The target was a PhoU domain-containing protein from Archaea.

Target sequence: MKSSETEIVLIADEKELKRHISKISKEMPHLNGILRDIEKVVTFSCSIAYDLEKRMREMDEKDEDSALCTRLKLARTLAYNSATSAAAIISLLAEYIKDKSAKVDGDYY

Starting nanobody, numbered sequentially along the chain: QVQLQESGGGLVQAGGSLRLSCAASGSTSGAAAVTWYRQAPGKQREWVATMMMLDKTDYASSVEGRFTLSRDNAKNTVYLQMNSLKPEDTAVYYCNLQKGNTEYWGQGTQVTVSS

Co-folded model of the target and the binder:
Amino acid sequence: MKSSETEIVLIADEKELKRHISKISKEMPHLNGILRDIEKVVTFSCSIAYDLEKRMREMDEKDEDSALCTRLKLARTLAYNSATSAAAIISLLAEYIKDKSAKVDGDYY
Amino acid sequence: QVQLQESGGGLVQAGGSLRLSCAASGSTSGAAAVTWYRQAPGKQREWVATMMMLDKTDYASSVEGRFTLSRDNAKNTVYLQMNSLKPEDTAVYYCNLQKGNTEYWGQGTQVTVSS
């Protein structure tokens, strides 16, 4: 039987991310430095994407430099991709720990 | 492939409220942002609000304080709560999902605010 998959849902939840980090820190305390760095990558990349989104919309509304605005849209997309990739690392580790500790009879969702 | 379905539009009197839903189906792994746009007849599409990873949100100045984004990850759905509606809010509302290098669009839901 195929098990259900736990994915990062539509938008990564800050509470869910911190919960996953907490589980990994408990089970694998030697990864704490790496986890801290990954969380920073998620946070900074989201901030960059958010700031880029605001700036390009302000410029577009004022009909300023459409070529730069287009470049900022691309940069925003790259920042989003960095955030989602970093968050996926946390999810993979959390799924490993969940699978390891949830080897019991029956499926759990 | 991701498919988006907007719902919750309708006719409402000025001052009223509506809640729009953007439900996603398919794999949303790697989804970074959900954005609401709107387009009134004869006008260009206008940005309304964006929900980003870690629940960061931003709103167009014309709707800030009246519209609120929220989400239900179990249902793969983002909501736009629209309060204190004005005739100027009349438009077709579209949901956009940013995932990787791809944007996905819903079909739109009509919101009509009568005076």
């Amino acid at each position: 039987m195929k098990s259900s998959e736990t994915e990062i849902v539509l938008i990564a939840d800050e509470k869910e991310l911190k919960r996953h980090i907490s589980k990994i820190s408990k089970e694998m305390p030697h990864l704490n430095g790496i986890l801290r760095d990954i969380e920073k990558v998620v946070t900074f990349s989201c901030s960059i994407a958010y700031d880029l989104e605001k700036r390009m919309r302000e410029m577009d509304e004022k009909d300023e430099d459409s070529a730069l605005c287009t470049r900022l849209k691309l940069a925003r997309t790259l920042a989003y991709n960095s955030a989602t990739s970093a968050a996926a690392i946390i999810s993979l580790l959390a799924e490993y720990i969940k699978d390891k500790s949830a080897k019991v009879d029956g499926d759990y969702y | 492939q991701v498919q988006l379905q907007e719902s919750g539009g309708g006719l409402v009197q000025a001052g009223g409220s509506l809640r729009l839903s953007c439900a996603a189906s398919g794999s949303t792994s790697g989804a970074a942002a959900v954005t609401w746009y709107r387009q009134a007849p004869g006008k260009q599409r206008e940005w309304v609000a964006t929900m980003m990873m870690l629940d960061k949100t931003d709103y167009a100045s014309s709707v800030e304080g009246r519209f609120t984004l929220s989400r239900d990850n179990a249902k793969n759905t983002v909501y736009l709560q629209m309060n204190s509606l004005k005739p100027e809010d009349t438009a077709v509302y579209y949901c956009n999902l940013q995932k990787g290098n791809t944007e996905y669009w819903g079909q739109g839901t009509q919101v009509t605010v009568s005076s």

All structures and binding outcomes described here were computed rather than measured.

## Mutant 1: S27T/L54Q

The predicted binding call for S27T/L54Q was a large loss against the starting design, the first running best. The binder's Leu54, in CDR2, had lain against the target's Glu14, Val42, Thr43 and Cys46, its backbone hydrogen-bonded to Ala12, while Ser27 in CDR1 had made no lasting contact. The mutant could not be placed reliably, perhaps because glutamine fitted the leucine's site poorly.

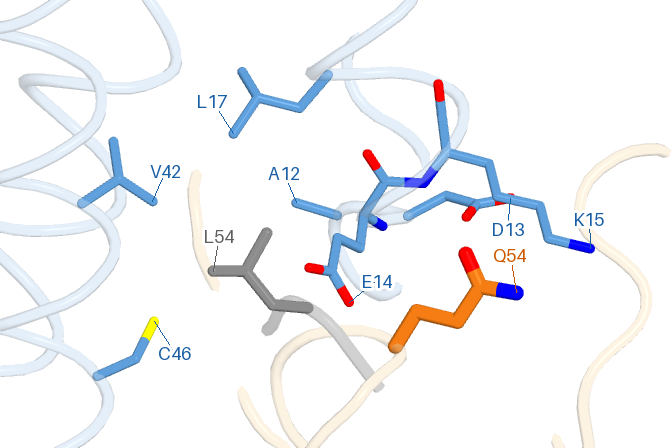
L54Q, laid onto the earlier pose, with the old side chain gray, the new one orange and target residues including Ala12, Glu14, Val42 and Cys46 blue. The close-ups each come from a single predicted structure, whose polar contacts are dashed; only those that persist from model to model count as bonds in the text.

## Mutant 2: A31Q/K56R

A31Q/K56R was evaluated next, and the resulting binder was predicted to be far looser than the running best. Ala31 in CDR1 had rested on the target's Leu10, and Lys56 in CDR2 on its Tyr50. Both side chains grew, but with no dependable model of the complex, the loss could not be traced to either.

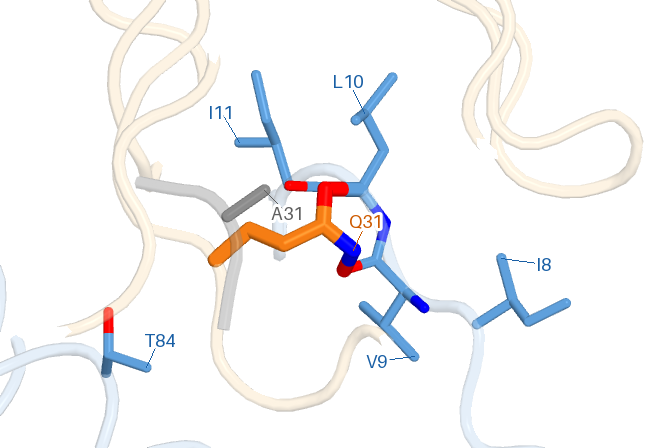
A31Q near the target's Val9, Leu10, Ile11 and Thr84.

## Mutant 3: T28V/D55N

The computed binding outcome for T28V/D55N, relative to the running best, was a loss. Thr28 in CDR1 had touched the target's Leu10, and Asp55 in CDR2 had sat near the like-charged Asp13. Neutral asparagine might have eased that repulsion, yet the binding geometry became uncertain, for reasons the old contacts did not reveal.

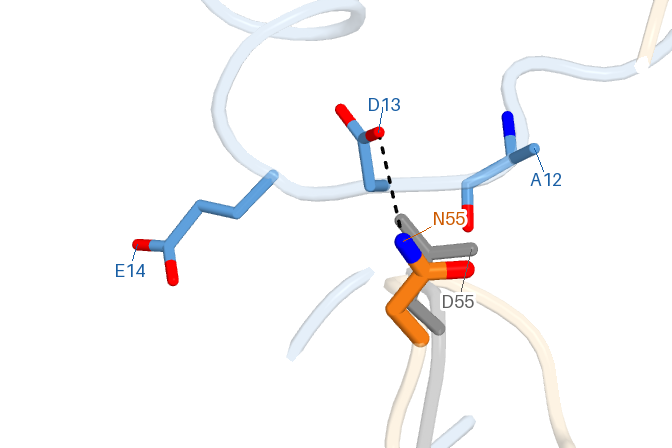
D55N beside the target's Ala12, Asp13 and Glu14.

## Mutant 4: D58I/Q98R

With D58I/Q98R in place, the binder was predicted to bind more tightly. In CDR2, Ile58 gave up the aspartate's salt bridge to the target's Arg57 but extended its packing from Tyr50 to Glu53 and Lys54, whose hydrocarbon stems can accommodate a nonpolar neighbor. The binder's framework Tyr37 now hydrogen-bonded to Arg57.

In CDR3, Arg98 kept the glutamine's contact with the target's Tyr80 and added a hydrogen bond to Thr77, despite approaching the positive Arg76. Either substitution could have contributed, and both entered the running best.

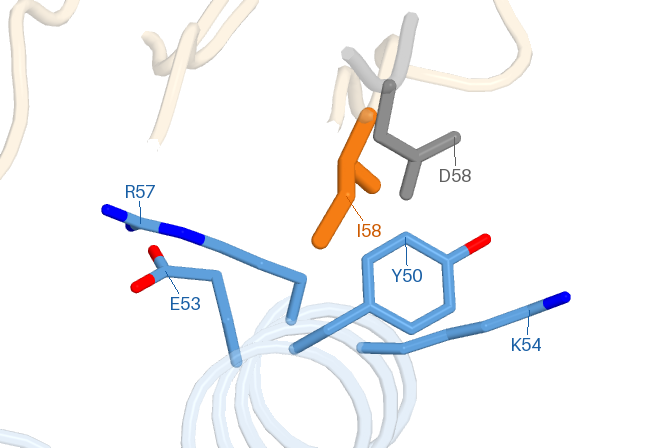
D58I among the target's Tyr50, Glu53, Lys54 and Arg57.

## Mutant 5: I58V/R98T

In the I58V/R98T mutant, the binder's predicted hold was about unchanged. Val58 still met the target's Tyr50 and Lys54 but no longer Glu53, which the binder's Thr50 and Met52 picked up. Thr98 stayed against Tyr80, shedding both the Thr77 hydrogen bond and the repulsion from Arg76. These changes may have offset one another, and the running best stood.

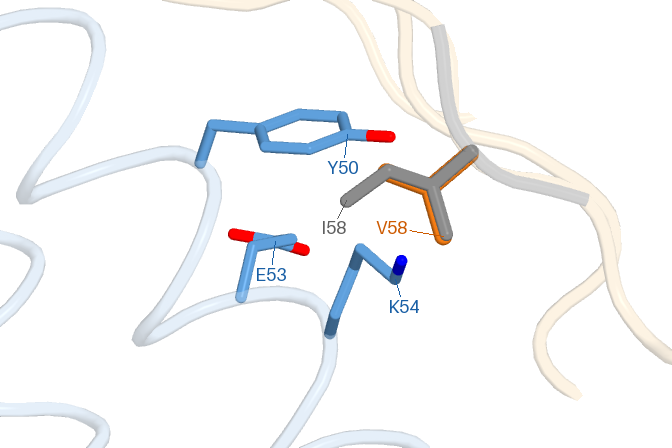
I58V with the target's Tyr50, Glu53 and Lys54.

## Mutant 6: S29H/M53W

The S29H/M53W mutant's engagement with the target was predicted to fade. Position 29 in CDR1 made no persistent contact with either side chain. In CDR2, Trp53 kept the methionine's contacts with the target's Cys46, Ala83 and Thr84, left Ile11, and reached Ala12 and Ala87. The binder's Ala32 and Arg98 came off Tyr80, although Ala31 moved onto it, suggesting that the rigid ring had displaced neighboring loops.

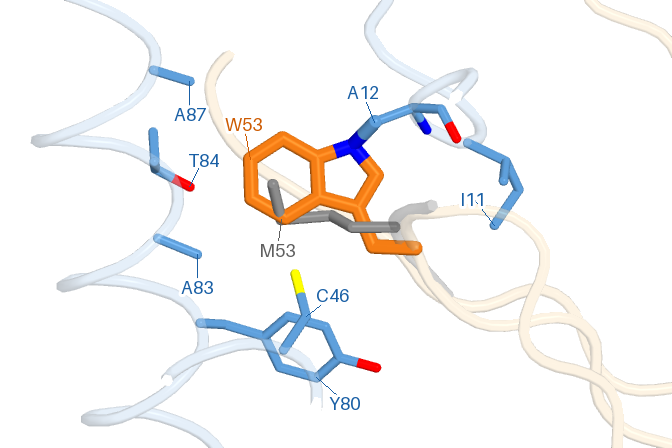
M53W amid the target's Ile11, Cys46, Ala83, Thr84 and Ala87.

## Mutant 7: T50K/N101K

The predicted call for T50K/N101K was a large loss. Thr50 in CDR2 had only grazed the target's Glu53, Arg57 and Tyr80; Lys50 leaned on Glu53 without forming a salt bridge. In CDR3, Lys101 lost the asparagine's light contact with Thr77 and Asn81. The binder's Tyr37 also released Arg57, which found other partners. Placing a new positive charge near that arginine may have been costly.

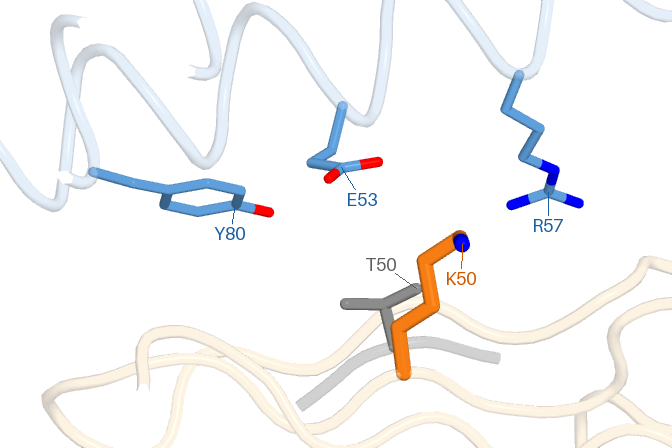
T50K near the target's Glu53, Arg57 and Tyr80.

## Mutant 8: A31I/R98E

A31I/R98E gave a binder predicted to be about as tight as the running best. Ile31, like the alanine, only brushed the target's Ile11 and Thr84. Glu98 turned the repulsion from Arg76 into a salt bridge, but surrendered the contacts with Thr77 and Tyr80. Water competes for exposed charges, which may explain why the ion pair brought no net benefit. Neither substitution was kept.

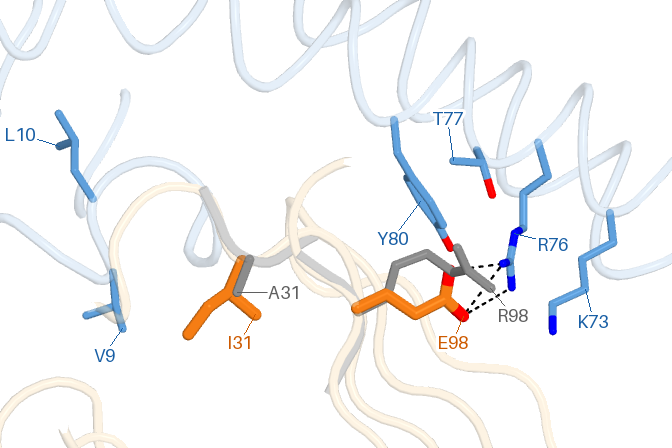
R98E and A31I, with the target's Val9, Leu10, Arg76, Thr77 and Tyr80.

## Mutant 9: A31S/R98F

Against the running best, the computed outcome for A31S/R98F was a wash. Ser31 settled onto the target's Leu10 with a hydrogen bond between backbones, while Phe98 lay against Thr77 and Tyr80 without the arginine's hydrogen bond or repulsion. Position 98 appeared to accept very different chemistries, and the running best remained.

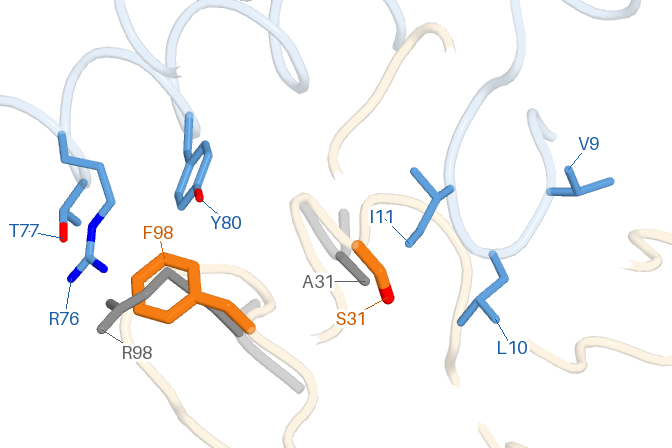
R98F and A31S, with the target's Leu10, Ile11, Thr77 and Tyr80.

## Mutant 10: S29D/L54V

Once S29D/L54V was introduced, the binder was predicted to bind far more loosely. Ser29 had been without a stable partner, whereas Leu54 had contacted the target's Glu14 and Cys46. No trustworthy arrangement emerged. Valine is nonpolar too, so if position 54 was responsible, shape mattered as well as hydrophobicity.

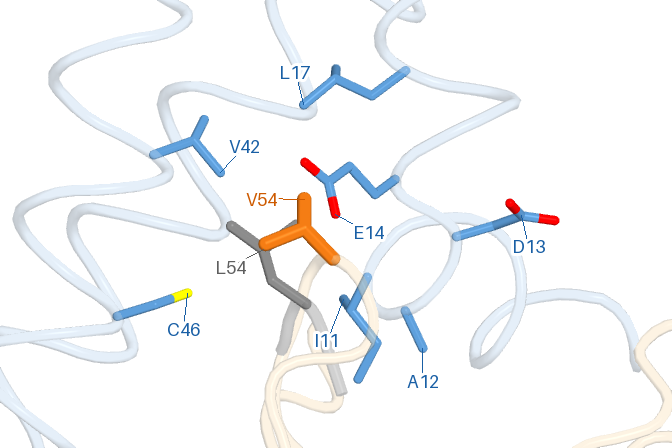
L54V near the target's Ala12, Glu14, Val42 and Cys46.

## Mutant 11: T28M/I58W

In the T28M/I58W mutant, the modelled hold on the target was much weaker. Thr28 had only skimmed the target's Val9, while Ile58 had fitted against Tyr50, Glu53 and Lys54. Tryptophan may have been too bulky for that helical surface, but the complex was too uncertain to show this or to clear the methionine.

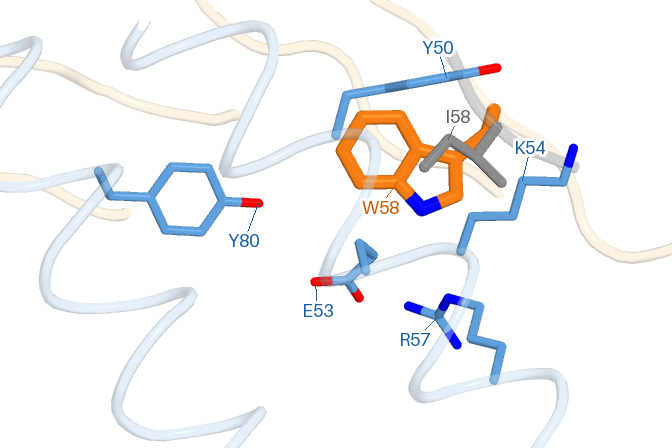
I58W with the target's Tyr50, Glu53, Lys54 and Arg57.

## Mutant 12: T28H/A31Q

The T28H/A31Q mutant's engagement was predicted to intensify. Two marginal CDR1 contacts became definite: His28 packed against the target's Leu10, and Gln31 hydrogen-bonded through its backbone to Tyr80. The binder's Met53 also gained a backbone hydrogen bond to Tyr80 while leaving Cys46, suggesting that the loops had reseated. The pair joined the running best. A31Q had been part of a large predicted loss in mutant 2, so its effect evidently depended on the accompanying residues.

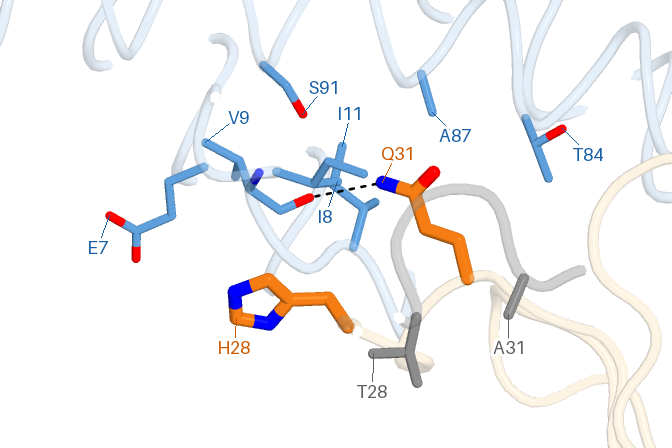
A31Q and T28H, with the old binder laid onto the new pose, near the target's Ile8, Val9, Ile11 and Thr84.

## Mutant 13: T50N/D55E

The predicted binding call for T50N/D55E was a loss. Glu55 kept the backbone hydrogen bond to the target's Ala12 but now pressed its negative charge against Asp13. Asn50 lay more firmly on Glu53 than threonine had, and, as with Lys50, the binder's Tyr37 lost its bond to Arg57. Either disturbance could have been responsible.

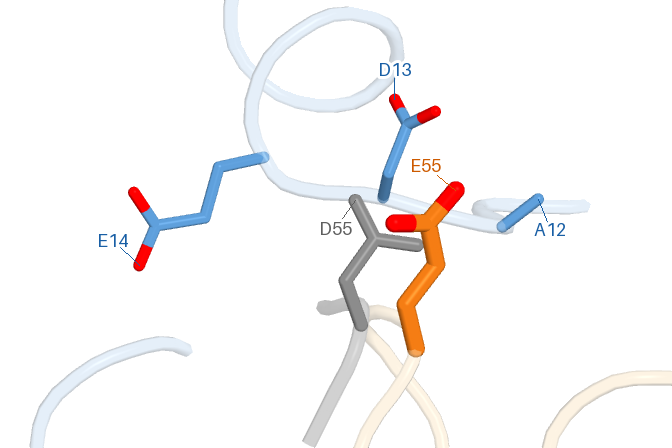
D55E beside the target's Ala12, Asp13 and Glu14.

## Mutant 14: L54N/I58V

L54N/I58V produced a binder predicted to be far looser than the running best, with no credible binding mode. Leu54 had bonded through its backbone to the target's Ala12 and nestled among Asp13, Glu14, Thr43 and Cys46. Since Val58 had been tolerated in mutant 5, the shorter, polar Asn54 was the likelier cause.

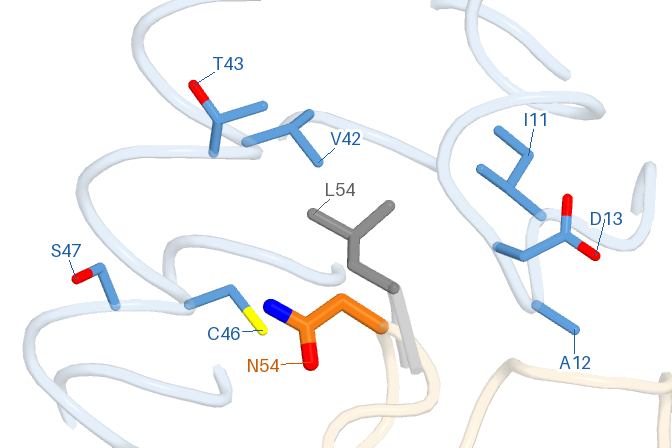
L54N, laid onto the earlier pose, near the target's Ala12, Asp13, Thr43 and Cys46.

## Mutant 15: H28F/D55R

The computed outcome for H28F/D55R, compared with the running best, was essentially no change. Arg55 retained the backbone bond to the target's Ala12 and replaced repulsion from Asp13 with a salt bridge, but Phe28 lost the histidine's contact with Leu10. The effects may have cancelled, and neither substitution was carried forward.

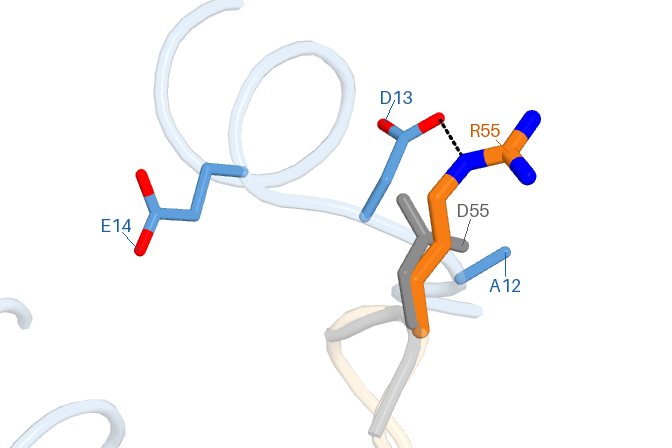
D55R beside the target's Ala12, Asp13 and Glu14.

## Mutant 16: K56R/T57I

With K56R/T57I in place, the binder was predicted to bind more tightly. Arg56 stayed against the target's Tyr50 and exchanged the lysine's contact with Cys46 for a hydrogen bond to Ser47, a role suited to its broad guanidinium group. Its CDR2 neighbor Ile57 merely skirted Tyr50, as threonine had. The binder's Gln31 switched from Tyr80 to the Ala12 backbone and packed against Thr84.

Arg56 offered the more visible explanation, although it was never tested alone. Both substitutions entered the running best, which now contained both changes from mutant 2 in a different background.

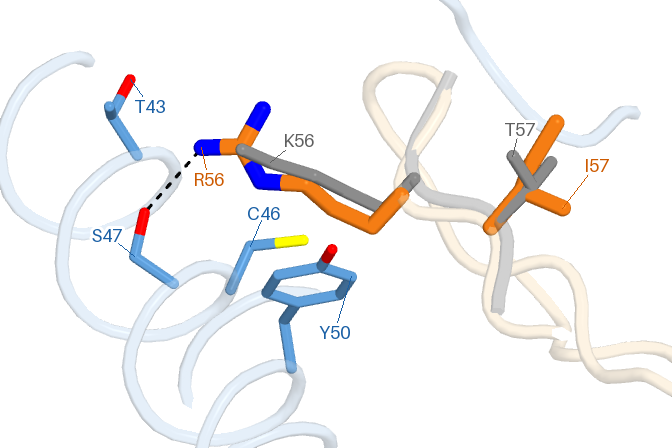
K56R and T57I near the target's Thr43, Cys46, Ser47 and Tyr50.

## Mutant 17: L54K/G100T

In the L54K/G100T mutant, the predicted hold was far weaker, and the binder's placement was unresolved. Lysine might have complemented the target's Asp13 and Glu14, but it displaced a leucine that also covered Cys46. Gly100 in CDR3 had been in faint contact with Thr77 and Asn81, and threonine may additionally have restricted that loop.

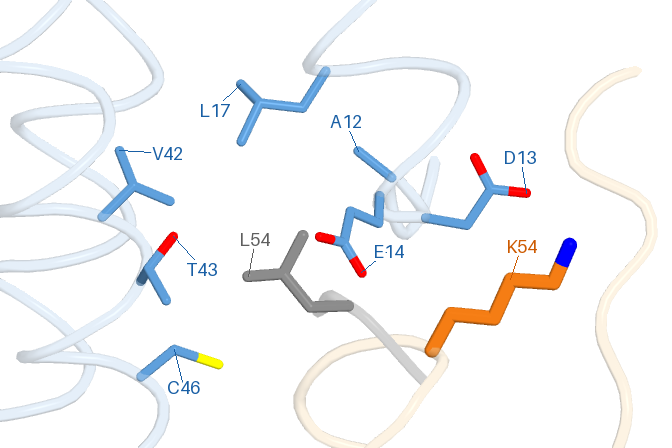
L54K, laid onto the earlier pose, near the target's Asp13, Glu14 and Cys46.

## Mutant 18: Q31W/L54I

The Q31W/L54I mutant's engagement was predicted to fade sharply, leaving no well-defined complex. Tryptophan removed the glutamine amide from beside the target's Ala12 and Thr84 and added considerable bulk. Isoleucine kept leucine's size but branched nearer the backbone, possibly spoiling the fit against Glu14 and Cys46. The two effects could not be separated.

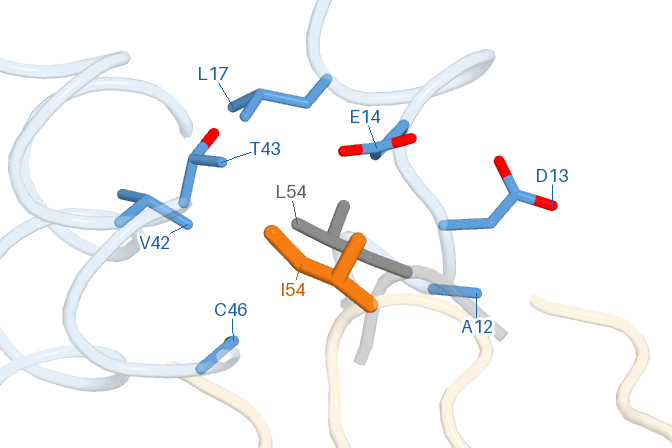
L54I near the target's Ala12, Asp13, Glu14 and Cys46.

## Mutant 19: S29W/R98Q

The predicted call for S29W/R98Q was a loss. Trp29, like serine, found no steady partner. Gln98 escaped repulsion from the target's Lys73 and Arg76 and hydrogen-bonded to Thr77, both seemingly favorable. However, the binder's Gln31 left Ala12 for Tyr80, and Ala32 lost its backbone bond to Tyr80, so the tryptophan may have disturbed CDR1 indirectly.

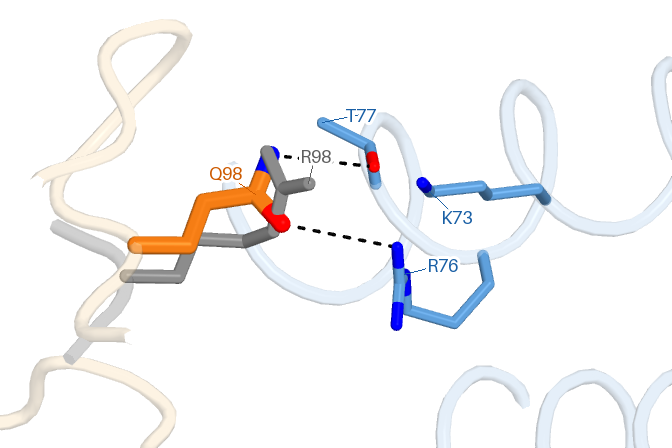
R98Q near the target's Lys73, Arg76 and Thr77.

## What the target wanted

The best design overall was mutant 16, which carried T28H/A31Q/K56R/T57I/D58I/Q98R. It had a confidently modelled interface and was predicted to bind far better than the starting nanobody.

Final sequence: QVQLQESGGGLVQAGGSLRLSCAASGSHSGQAAVTWYRQAPGKQREWVATMMMLDRIIYASSVEGRFTLSRDNAKNTVYLQMNSLKPEDTAVYYCNLRKGNTEYWGQGTQVTVSS

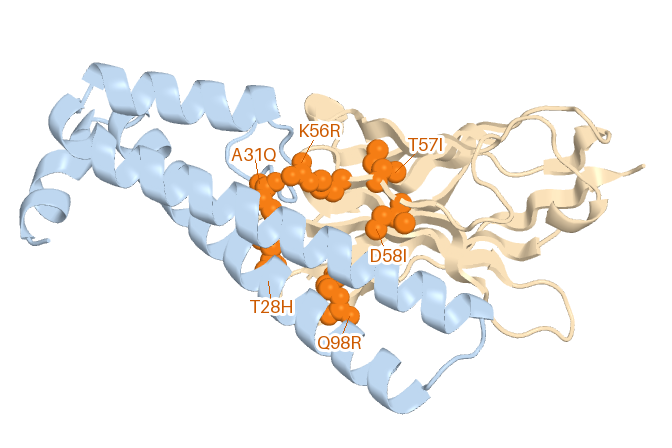
The whole final complex, with the target pale blue, the binder pale orange and the side chains that differ from the start as orange spheres.

The predictions favored a binder that gripped both the target's loop from Ile8 to Asp13 and the neighboring helices, with CDR2 at the center. Leu54 appeared the least replaceable residue: every mutant that changed it, whether to a polar, charged or β-branched side chain, lost badly, though each carried a second substitution. Beside it, the flexible Met52 and Met53 covered the surface around the target's Tyr80. Along the target's Tyr50 helix, the preferred combination was arginine at binder position 56, reaching Ser47, and a medium-sized aliphatic residue at 58.

In CDR1, the predictions favored His28 against the target's loop and Gln31 between Ala12 and Thr84. The binder's framework also took part, with Arg71 and Asn73 bonding to the Ile11 backbone and Tyr37 to Arg57. Position 98 was permissive, and mutants that added salt bridges there or at 55 brought no net predicted gain.

The changes to avoid, each seen only in combination, were replacing Leu54, Thr50 or Ser29, putting glutamate or asparagine at 55, and putting tryptophan at 31, 53 or 58. Overall, the predictions favored close fit and well-placed hydrogen bonds over bulk or charge matching alone.